# Fitting a nanobody to a glutaredoxin domain

The starting design is a nanobody of 118 residues: QVQLQESGGGLVQAGGSLRLSCAASGTTSIIYNAGWYRQAPGKEREFVATITRGGSTNYADSVKGRFTISRDNAKNTVYLQMNSLKPEDTAVYYCAVLAGDNLMRLYWGQGTQVTVSS

Its target is a glutaredoxin domain-containing protein from Xanthomonadales: MLNRLRKFLPLLLIPAFFMAGLYGGPKAVALYNTVFPPKEYTTGDHDALYAKVGNDVVIYTTSTCPFCAQARALFAAKGVKYTEYQIDKSKTANDEFAAKGGIGVPLVYIGDRRIDGYRETAILEALKAIGAQR

In silico complex, binder last:
Amino acid sequence: MLNRLRKFLPLLLIPAFFMAGLYGGPKAVALYNTVFPPKEYTTGDHDALYAKVGNDVVIYTTSTCPFCAQARALFAAKGVKYTEYQIDKSKTANDEFAAKGGIGVPLVYIGDRRIDGYRETAILEALKAIGAQR
Amino acid sequence: QVQLQESGGGLVQAGGSLRLSCAASGTTSIIYNAGWYRQAPGKEREFVATITRGGSTNYADSVKGRFTISRDNAKNTVYLQMNSLKPEDTAVYYCAVLAGDNLMRLYWGQGTQVTVSS
């Protein structure tokens, strides 16, 4: 029954989930996030960042992060011009990364979108939105 | 791999204080950057504080002056001292750690509940 009604599941669970969130702590938050998944990106005004580097694709990485390698490969395959700040090679880059509330790598800025982590679909959609290589 | 153990949450009256701890263990790895995030019911997870390898700290505007992030590298532990707590600080608090030697990765704690009663 519930599997056949998955498109209605959020509506049926909203009142119960709200009450569990008030009393259940981490498990209730986990359930809420399953029912209402977070967006794979946030939006904001990143023009100051792009003006500094002369393009609208900026990534923060480390030299040893496997997901950062995947991001570099994706941009190379799509012919996308980007600026990379390696936070493990520059204290200034690491301080800027942290000041933006960054914690995981890669941190990807494309147009008005910020994508925390290697999220291939979100990255491709952001590139499409700014008219970069498809 | 790195395992995170959070502690220090609980119930406290408004105006009170709590100290959260996040101890990293597992294979030999150094905490590069660490941070605390929180999520209240019906809301998105939000940034609270970060501390870099070099000791630079950053705070969300809503907690500046009340919360202090610190680290003890000898114990491989990150702390969040939360003072002057308010009901709006009620949330599940998560430790996040960027760590690793050759394969740097982000690790998250399981979360600890902080409840501030009026």

All structures and effects on binding described here are computed predictions, not laboratory measurements. Numbering is sequential along each chain rather than by an antibody scheme.

The binder's CDR1 and CDR2 loops meet target I87, D88 and the helix carrying N94. CDR3 lies against target T62, P66, I103 and G104. The framework also contributes, with binder Y37 and F47 at target G101, and binder Q39 and V92 at target V29.

## Design 1

Q: Binder Y32 rests on target I87 and D88, hydrogen-bonding to the I87 backbone, while binder L106 covers target I103 and G104. What follows from Y to V at position 32 and L to E at position 106?

A: The pair is predicted to impair binding. The binder shifts, its V32 finds no steady partner, its E106 only grazes the target, and its S56 loses a hydrogen bond to target D95. Reduced hydrophobic packing may be responsible.

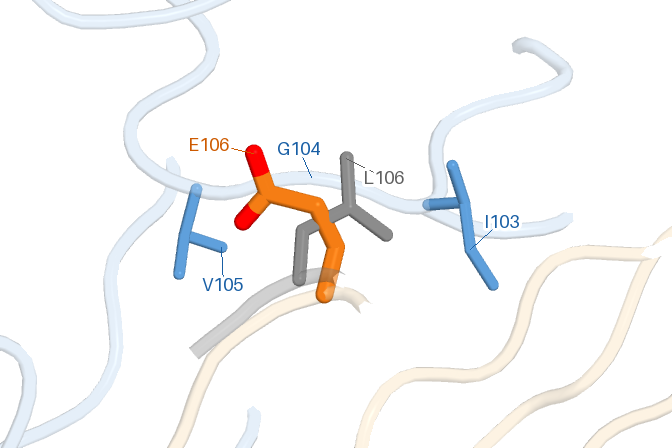
L to E at position 106 beside target I103, G104 and V105, with the old side chain gray, the new orange and the target blue. In every panel, a dashed line is a polar contact in that particular model; the text goes by what most predictions agree on, which may be fewer bonds.

## Design 2

Q: Binder G35 grazes target I103, and binder N58 leans on target A99. How do G to L at position 35 and N to W at position 58 fare?

A: By the model, this design is far less likely to bind. No reliable pose emerges, so crowding by the larger side chains is only a guess.

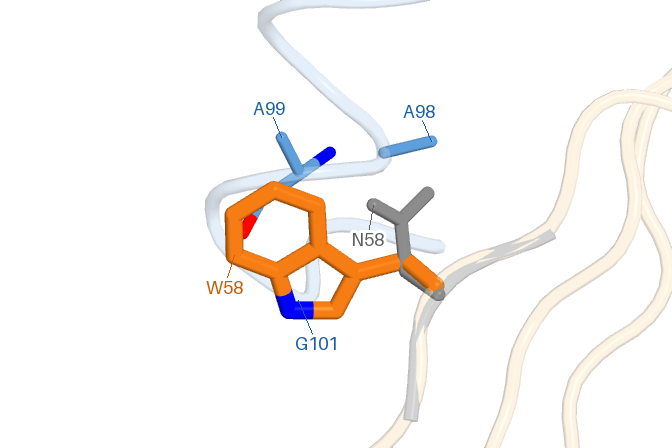
N to W at position 58, overlaid on the earlier pose near target A98 and A99.

## Design 3

Q: Binder N33 hydrogen-bonds to target N94, and binder G35 brushes target I103. What about N to Y at position 33 with G to S at position 35?

A: Predicted binding is much worse, and the binder's placement is uncertain. Losing the asparagine's hydrogen bond could contribute.

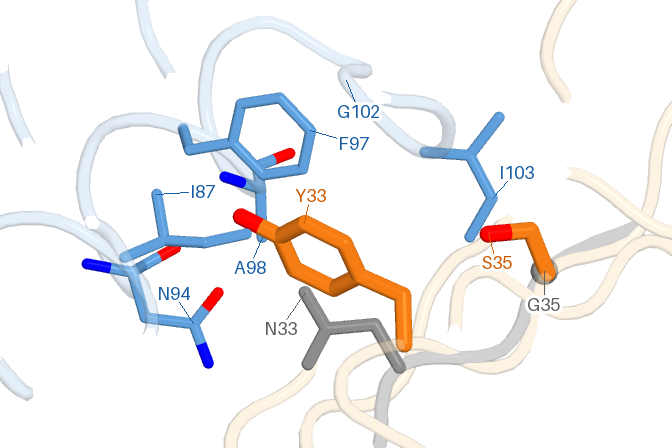
N to Y at position 33 and G to S at position 35, overlaid on the earlier pose near target N94 and I103.

## Design 4

Q: Binder Y32 hydrogen-bonds to the target's I87 backbone, and binder S56 to target D95. What comes of Y to F at position 32 and S to A at position 56?

A: The modelled interface improves, and both swaps enter the running best. Those hydrogen bonds disappear, but binder F32 lies against target I87, D88 and N94. Binder L98 reaches target V105, and the backbones of binder D101 and M104 hydrogen-bond to target T64. The ring may matter more than its hydroxyl, though neither swap is tested alone.

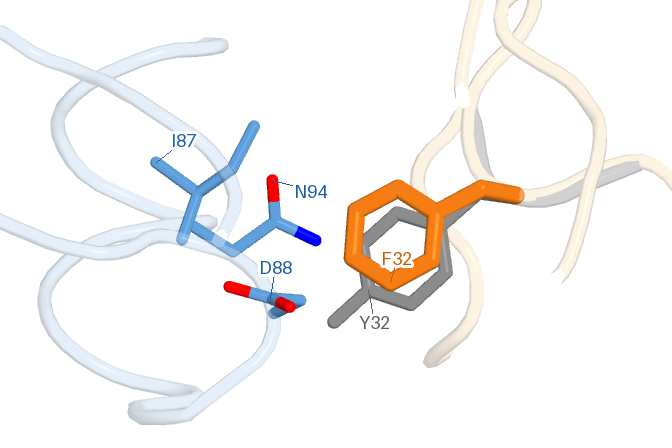
Y to F at position 32 beside target I87, D88 and N94.

## Design 5

Q: Binder A96 skims target I103, which binder L106 covers. What happens with A to Y at position 96 and L to Y at position 106?

A: The pair is computed to be strongly unfavorable. There is no dependable pose, perhaps because two rings overfill the space around target I103.

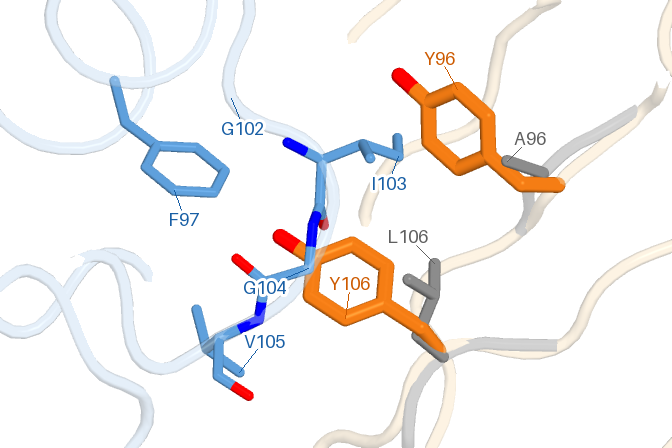
A to Y at position 96 and L to Y at position 106, overlaid on the earlier pose near target I103.

## Design 6

Q: Binder N33 hydrogen-bonds to target N94, while binder N102 brushes target T64. What do N to Y at position 33 and N to H at position 102 do?

A: They are predicted to impair binding severely, leaving no trustworthy pose. Tyrosine at position 33, shared with design 3, is a plausible cause.

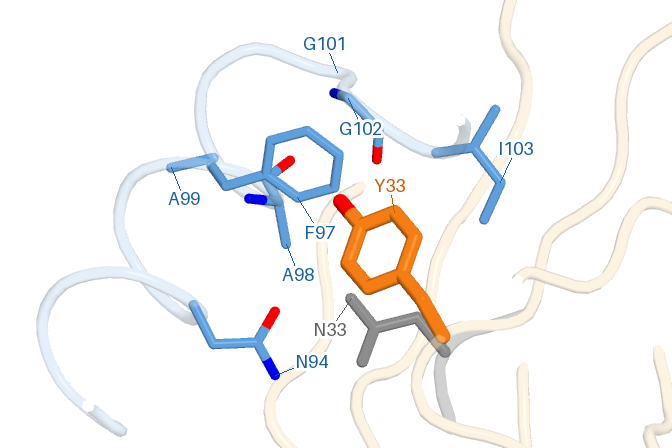
N to Y at position 33, overlaid on the earlier pose near target N94 and F97.

## Design 7

Q: Binder N33 hydrogen-bonds to target N94, and the binder's D101 backbone to target T64. How about N to D at position 33 with D to T at position 101?

A: Binding becomes much less likely, by the model, and the pose is unresolved. Aspartate keeps asparagine's shape, so the neutral amide may matter, although the second swap clouds that inference.

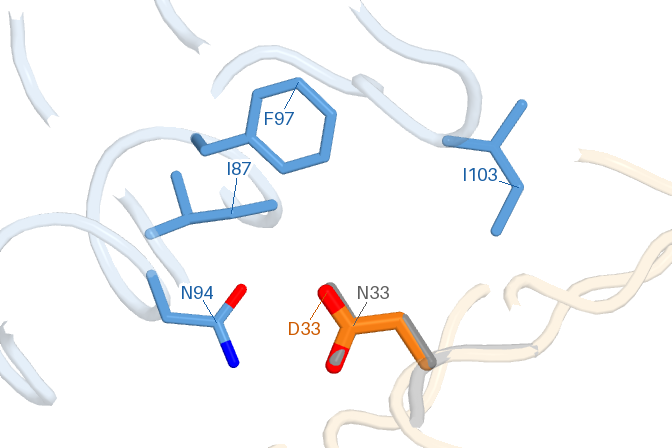
N to D at position 33, overlaid on the earlier pose near target I87 and N94.

## Design 8

Q: Binder L98 contacts target V105, and binder M104 meets target T62 and T64. Where do L to W at position 98 and M to G at position 104 lead?

A: The modelled interface deteriorates sharply. In a shifted pose, binder W98 spans target I103 to V105, binder N33 engages target I103, and binder E44 forms a salt bridge with target K39. Binder F32 loses its packing, and binder G104 merely grazes target F67. Removing the methionine side chain may loosen CDR3.

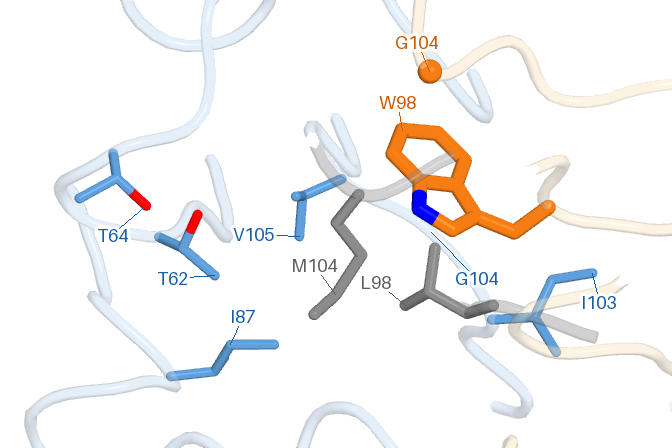
L to W at position 98 and M to G at position 104 near target T62, T64 and V105.

## Design 9

Q: Binder R105 skims target P66, and binder L106 rests on target I103 and G104. What results from R to K at position 105 and L to W at position 106?

A: The design is predicted to bind far worse and cannot be placed reliably. Leucine may fit this patch better than a bulky ring.

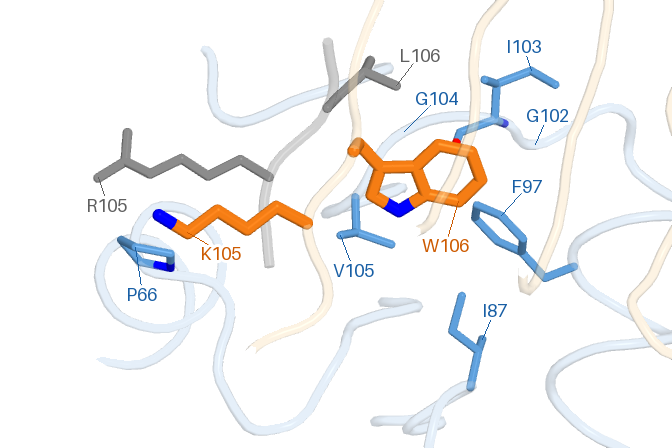
R to K at position 105 and L to W at position 106 near target P66 and I103.

## Design 10

Q: Binder G35 brushes target I103, and binder L103 sits against target P66. What of G to D at position 35 with L to I at position 103?

A: The swaps are computed to be highly unfavorable, with no credible pose. A charge beside hydrophobic target I103 could be costly, as could isoleucine's different branching.

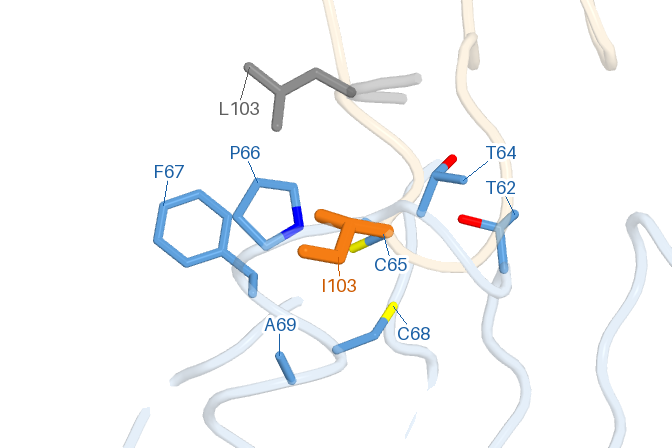
L to I at position 103, overlaid on the earlier pose near target C65 and P66.

## Design 11

Q: Binder G35 grazes target I103, and binder L98 meets target V105. How do G to F at position 35 and L to M at position 98 fare?

A: Predicted binding is far worse. The binder sits differently, with its F35 on target I87 and its M98 on target T62 and V105. The earlier pose may lack room for a side chain at position 35.

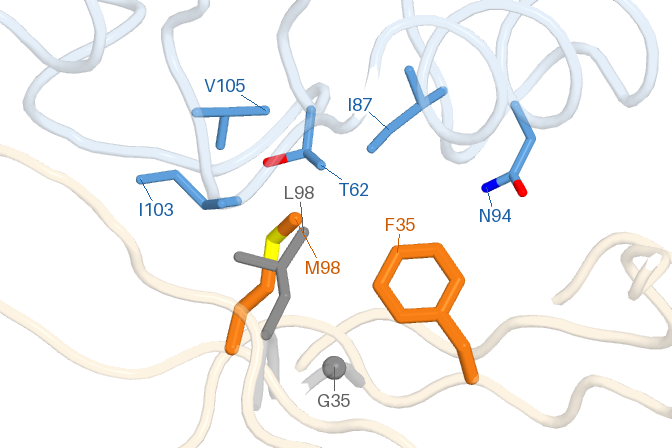
G to F at position 35 and L to M at position 98 near target T62, I87 and V105.

## Design 12

Q: Binder N102 skims target T64, while binder M104 engages target T62 and T64. What follows from N to S at position 102 and M to S at position 104?

A: The modelled interface deteriorates. Binder S102 hydrogen-bonds through its backbone to target T64, and binder S104 meets target C65, but packing against target P66 and V105 is lost. Serine may be too small to replace methionine.

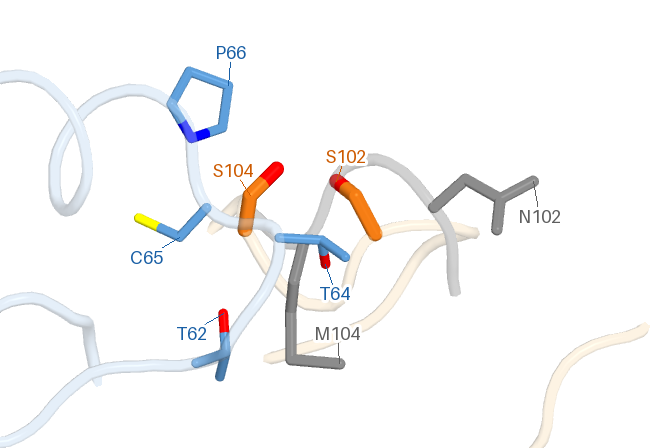
N to S at position 102 and M to S at position 104 near target T62, T64 and C65.

## Design 13

Q: Binder T52 leans on target N94, and the binder's D101 backbone hydrogen-bonds to target T64. What do T to R at position 52 and D to R at position 101 do?

A: Predicted binding is essentially unchanged, and the running best stays. Binder R52 hydrogen-bonds to target N94, while binder R101 has no steady partner. As in design 8, the pose shifts, trading binder F32's packing for contacts with target I103 and K39. Gains and losses may cancel.

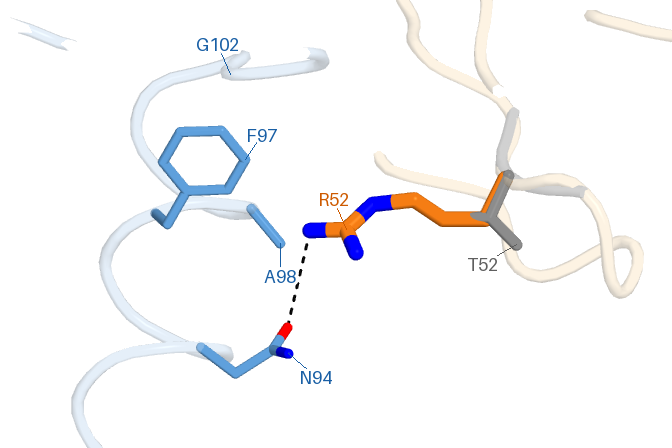
T to R at position 52 near target N94 and F97, with the old binder overlaid on the new pose.

## Design 14

Q: Binder R53 brushes target N94, while binder M104 engages target T62 and T64. What comes of R to Y at position 53 and M to F at position 104?

A: The pair is predicted to improve binding and joins the running best. Binder Y53 only brushes target N94, while binder F104 spans target T62 and D88. Binder N102 replaces D101 in hydrogen-bonding to target T64, and binder L98 leaves target V105. The phenylalanine's broader packing is a plausible reason, though either swap could contribute.

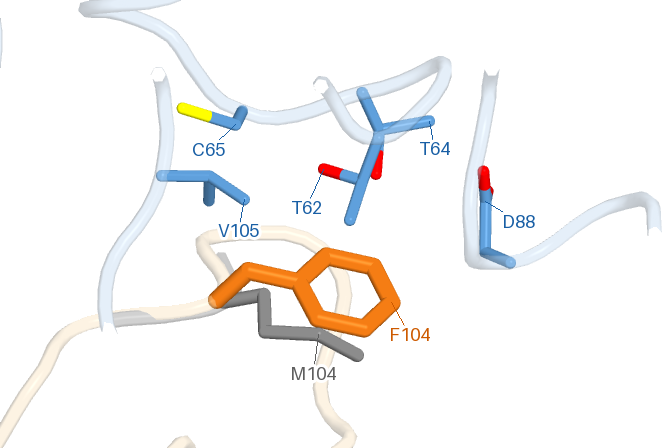
M to F at position 104 beside target T62 and D88.

## Design 15

Q: The binder's N102 backbone hydrogen-bonds to target T64, and binder F104 rests on target T62 and D88. What happens with N to S at position 102 and F to S at position 104?

A: By the model, the design is much less likely to bind. Binder S102 keeps the hydrogen bond, but binder S104 trades the ring's contacts for target C65. This again suggests position 104 needs bulk.

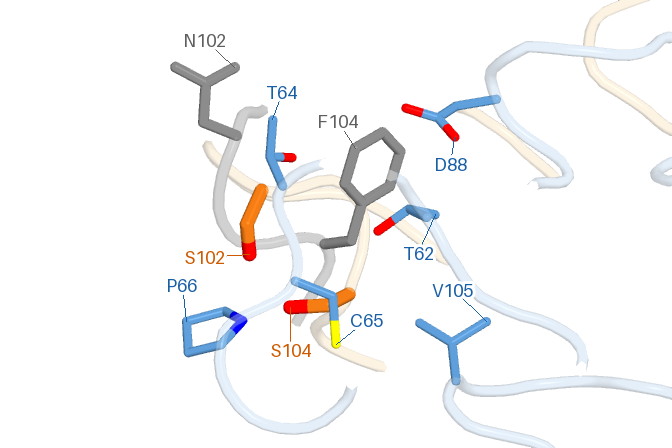
N to S at position 102 and F to S at position 104 near target T62, T64, C65 and D88.

## Design 16

Q: Binder N33 hydrogen-bonds to target N94, which binder Y53 grazes. How about N to R at position 33 with Y to I at position 53?

A: The modelled interface deteriorates greatly. The pose shifts, binder R33 hydrogen-bonds to the backbones of target G102 and I103, and binder E44 reaches target K39 and T43. Binder F32 loses its packing, and binder I53 lacks a steady partner. Design 13 tolerates similar changes, so the contacts do not fully explain this result.

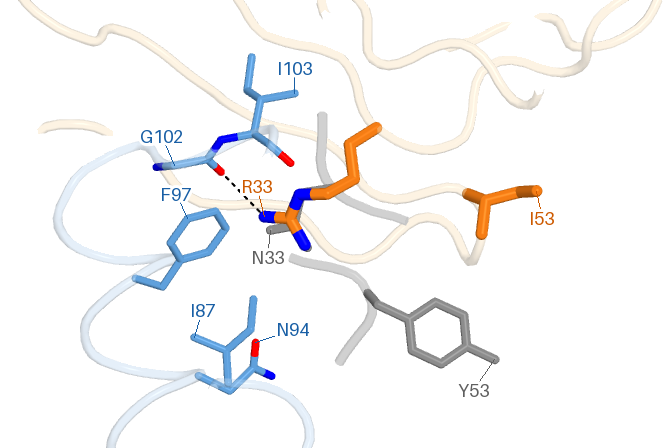
N to R at position 33 and Y to I at position 53 near target N94, G102 and I103.

## Design 17

Q: Binder G35 skims target I103, and binder N58 lies against target A99. Where do G to N at position 35 and N to G at position 58 lead?

A: The pair is computed to be very unfavorable, with no reliable pose. Added bulk at position 35 or lost packing at position 58 could be responsible.

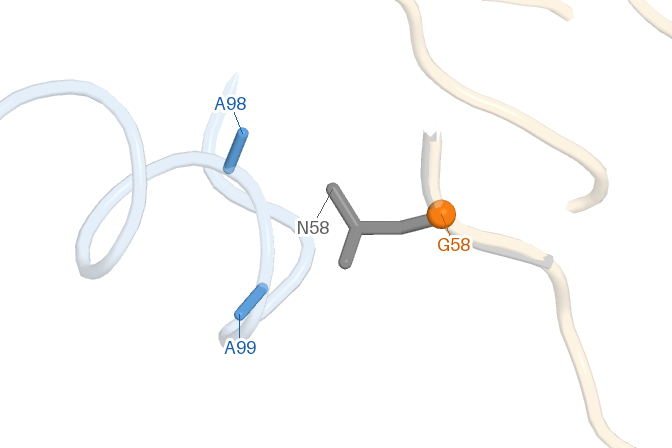
N to G at position 58, overlaid on the earlier pose near target A98 and A99.

## What this target wants

The overall best is design 14, with Y to F at position 32, R to Y at position 53, S to A at position 56 and M to F at position 104. Its interface is modelled confidently, and it is predicted to bind better than the start.

Its sequence is: QVQLQESGGGLVQAGGSLRLSCAASGTTSIIFNAGWYRQAPGKEREFVATITYGGATNYADSVKGRFTISRDNAKNTVYLQMNSLKPEDTAVYYCAVLAGDNLFRLYWGQGTQVTVSS

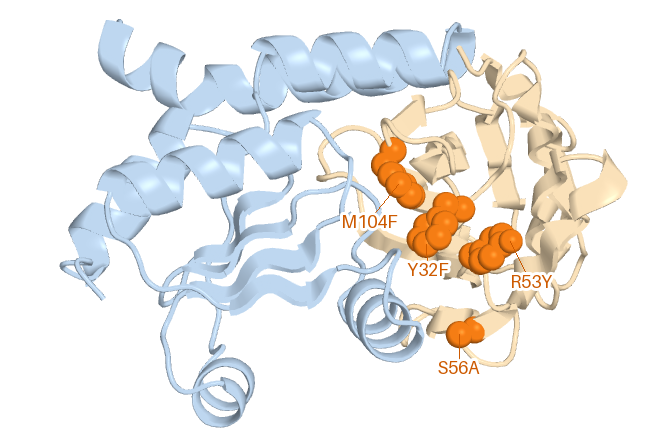
The final complex, with the target pale blue, the binder pale orange and side chains that differ from the start as orange spheres.

The predictions favor hydrophobic packing: binder F32 against target I87, D88 and N94, binder F104 across target T62 and D88, binder L103 on target P66, and binder L106 over target I103 and G104. Hydrogen bonds link binder N33 to target N94 and the binder's N102 backbone to target T64. Binder N58 rests on target A99, and the binder's framework residues Y37, Q39, F47 and V92, never varied, complete the interface.

Because swaps come in pairs, lessons about single positions remain inferences. The predictions favor keeping the binder's asparagines at 33 and 58 and its glycine at 35, and avoiding small residues at 104 and acidic or aromatic ones at 106.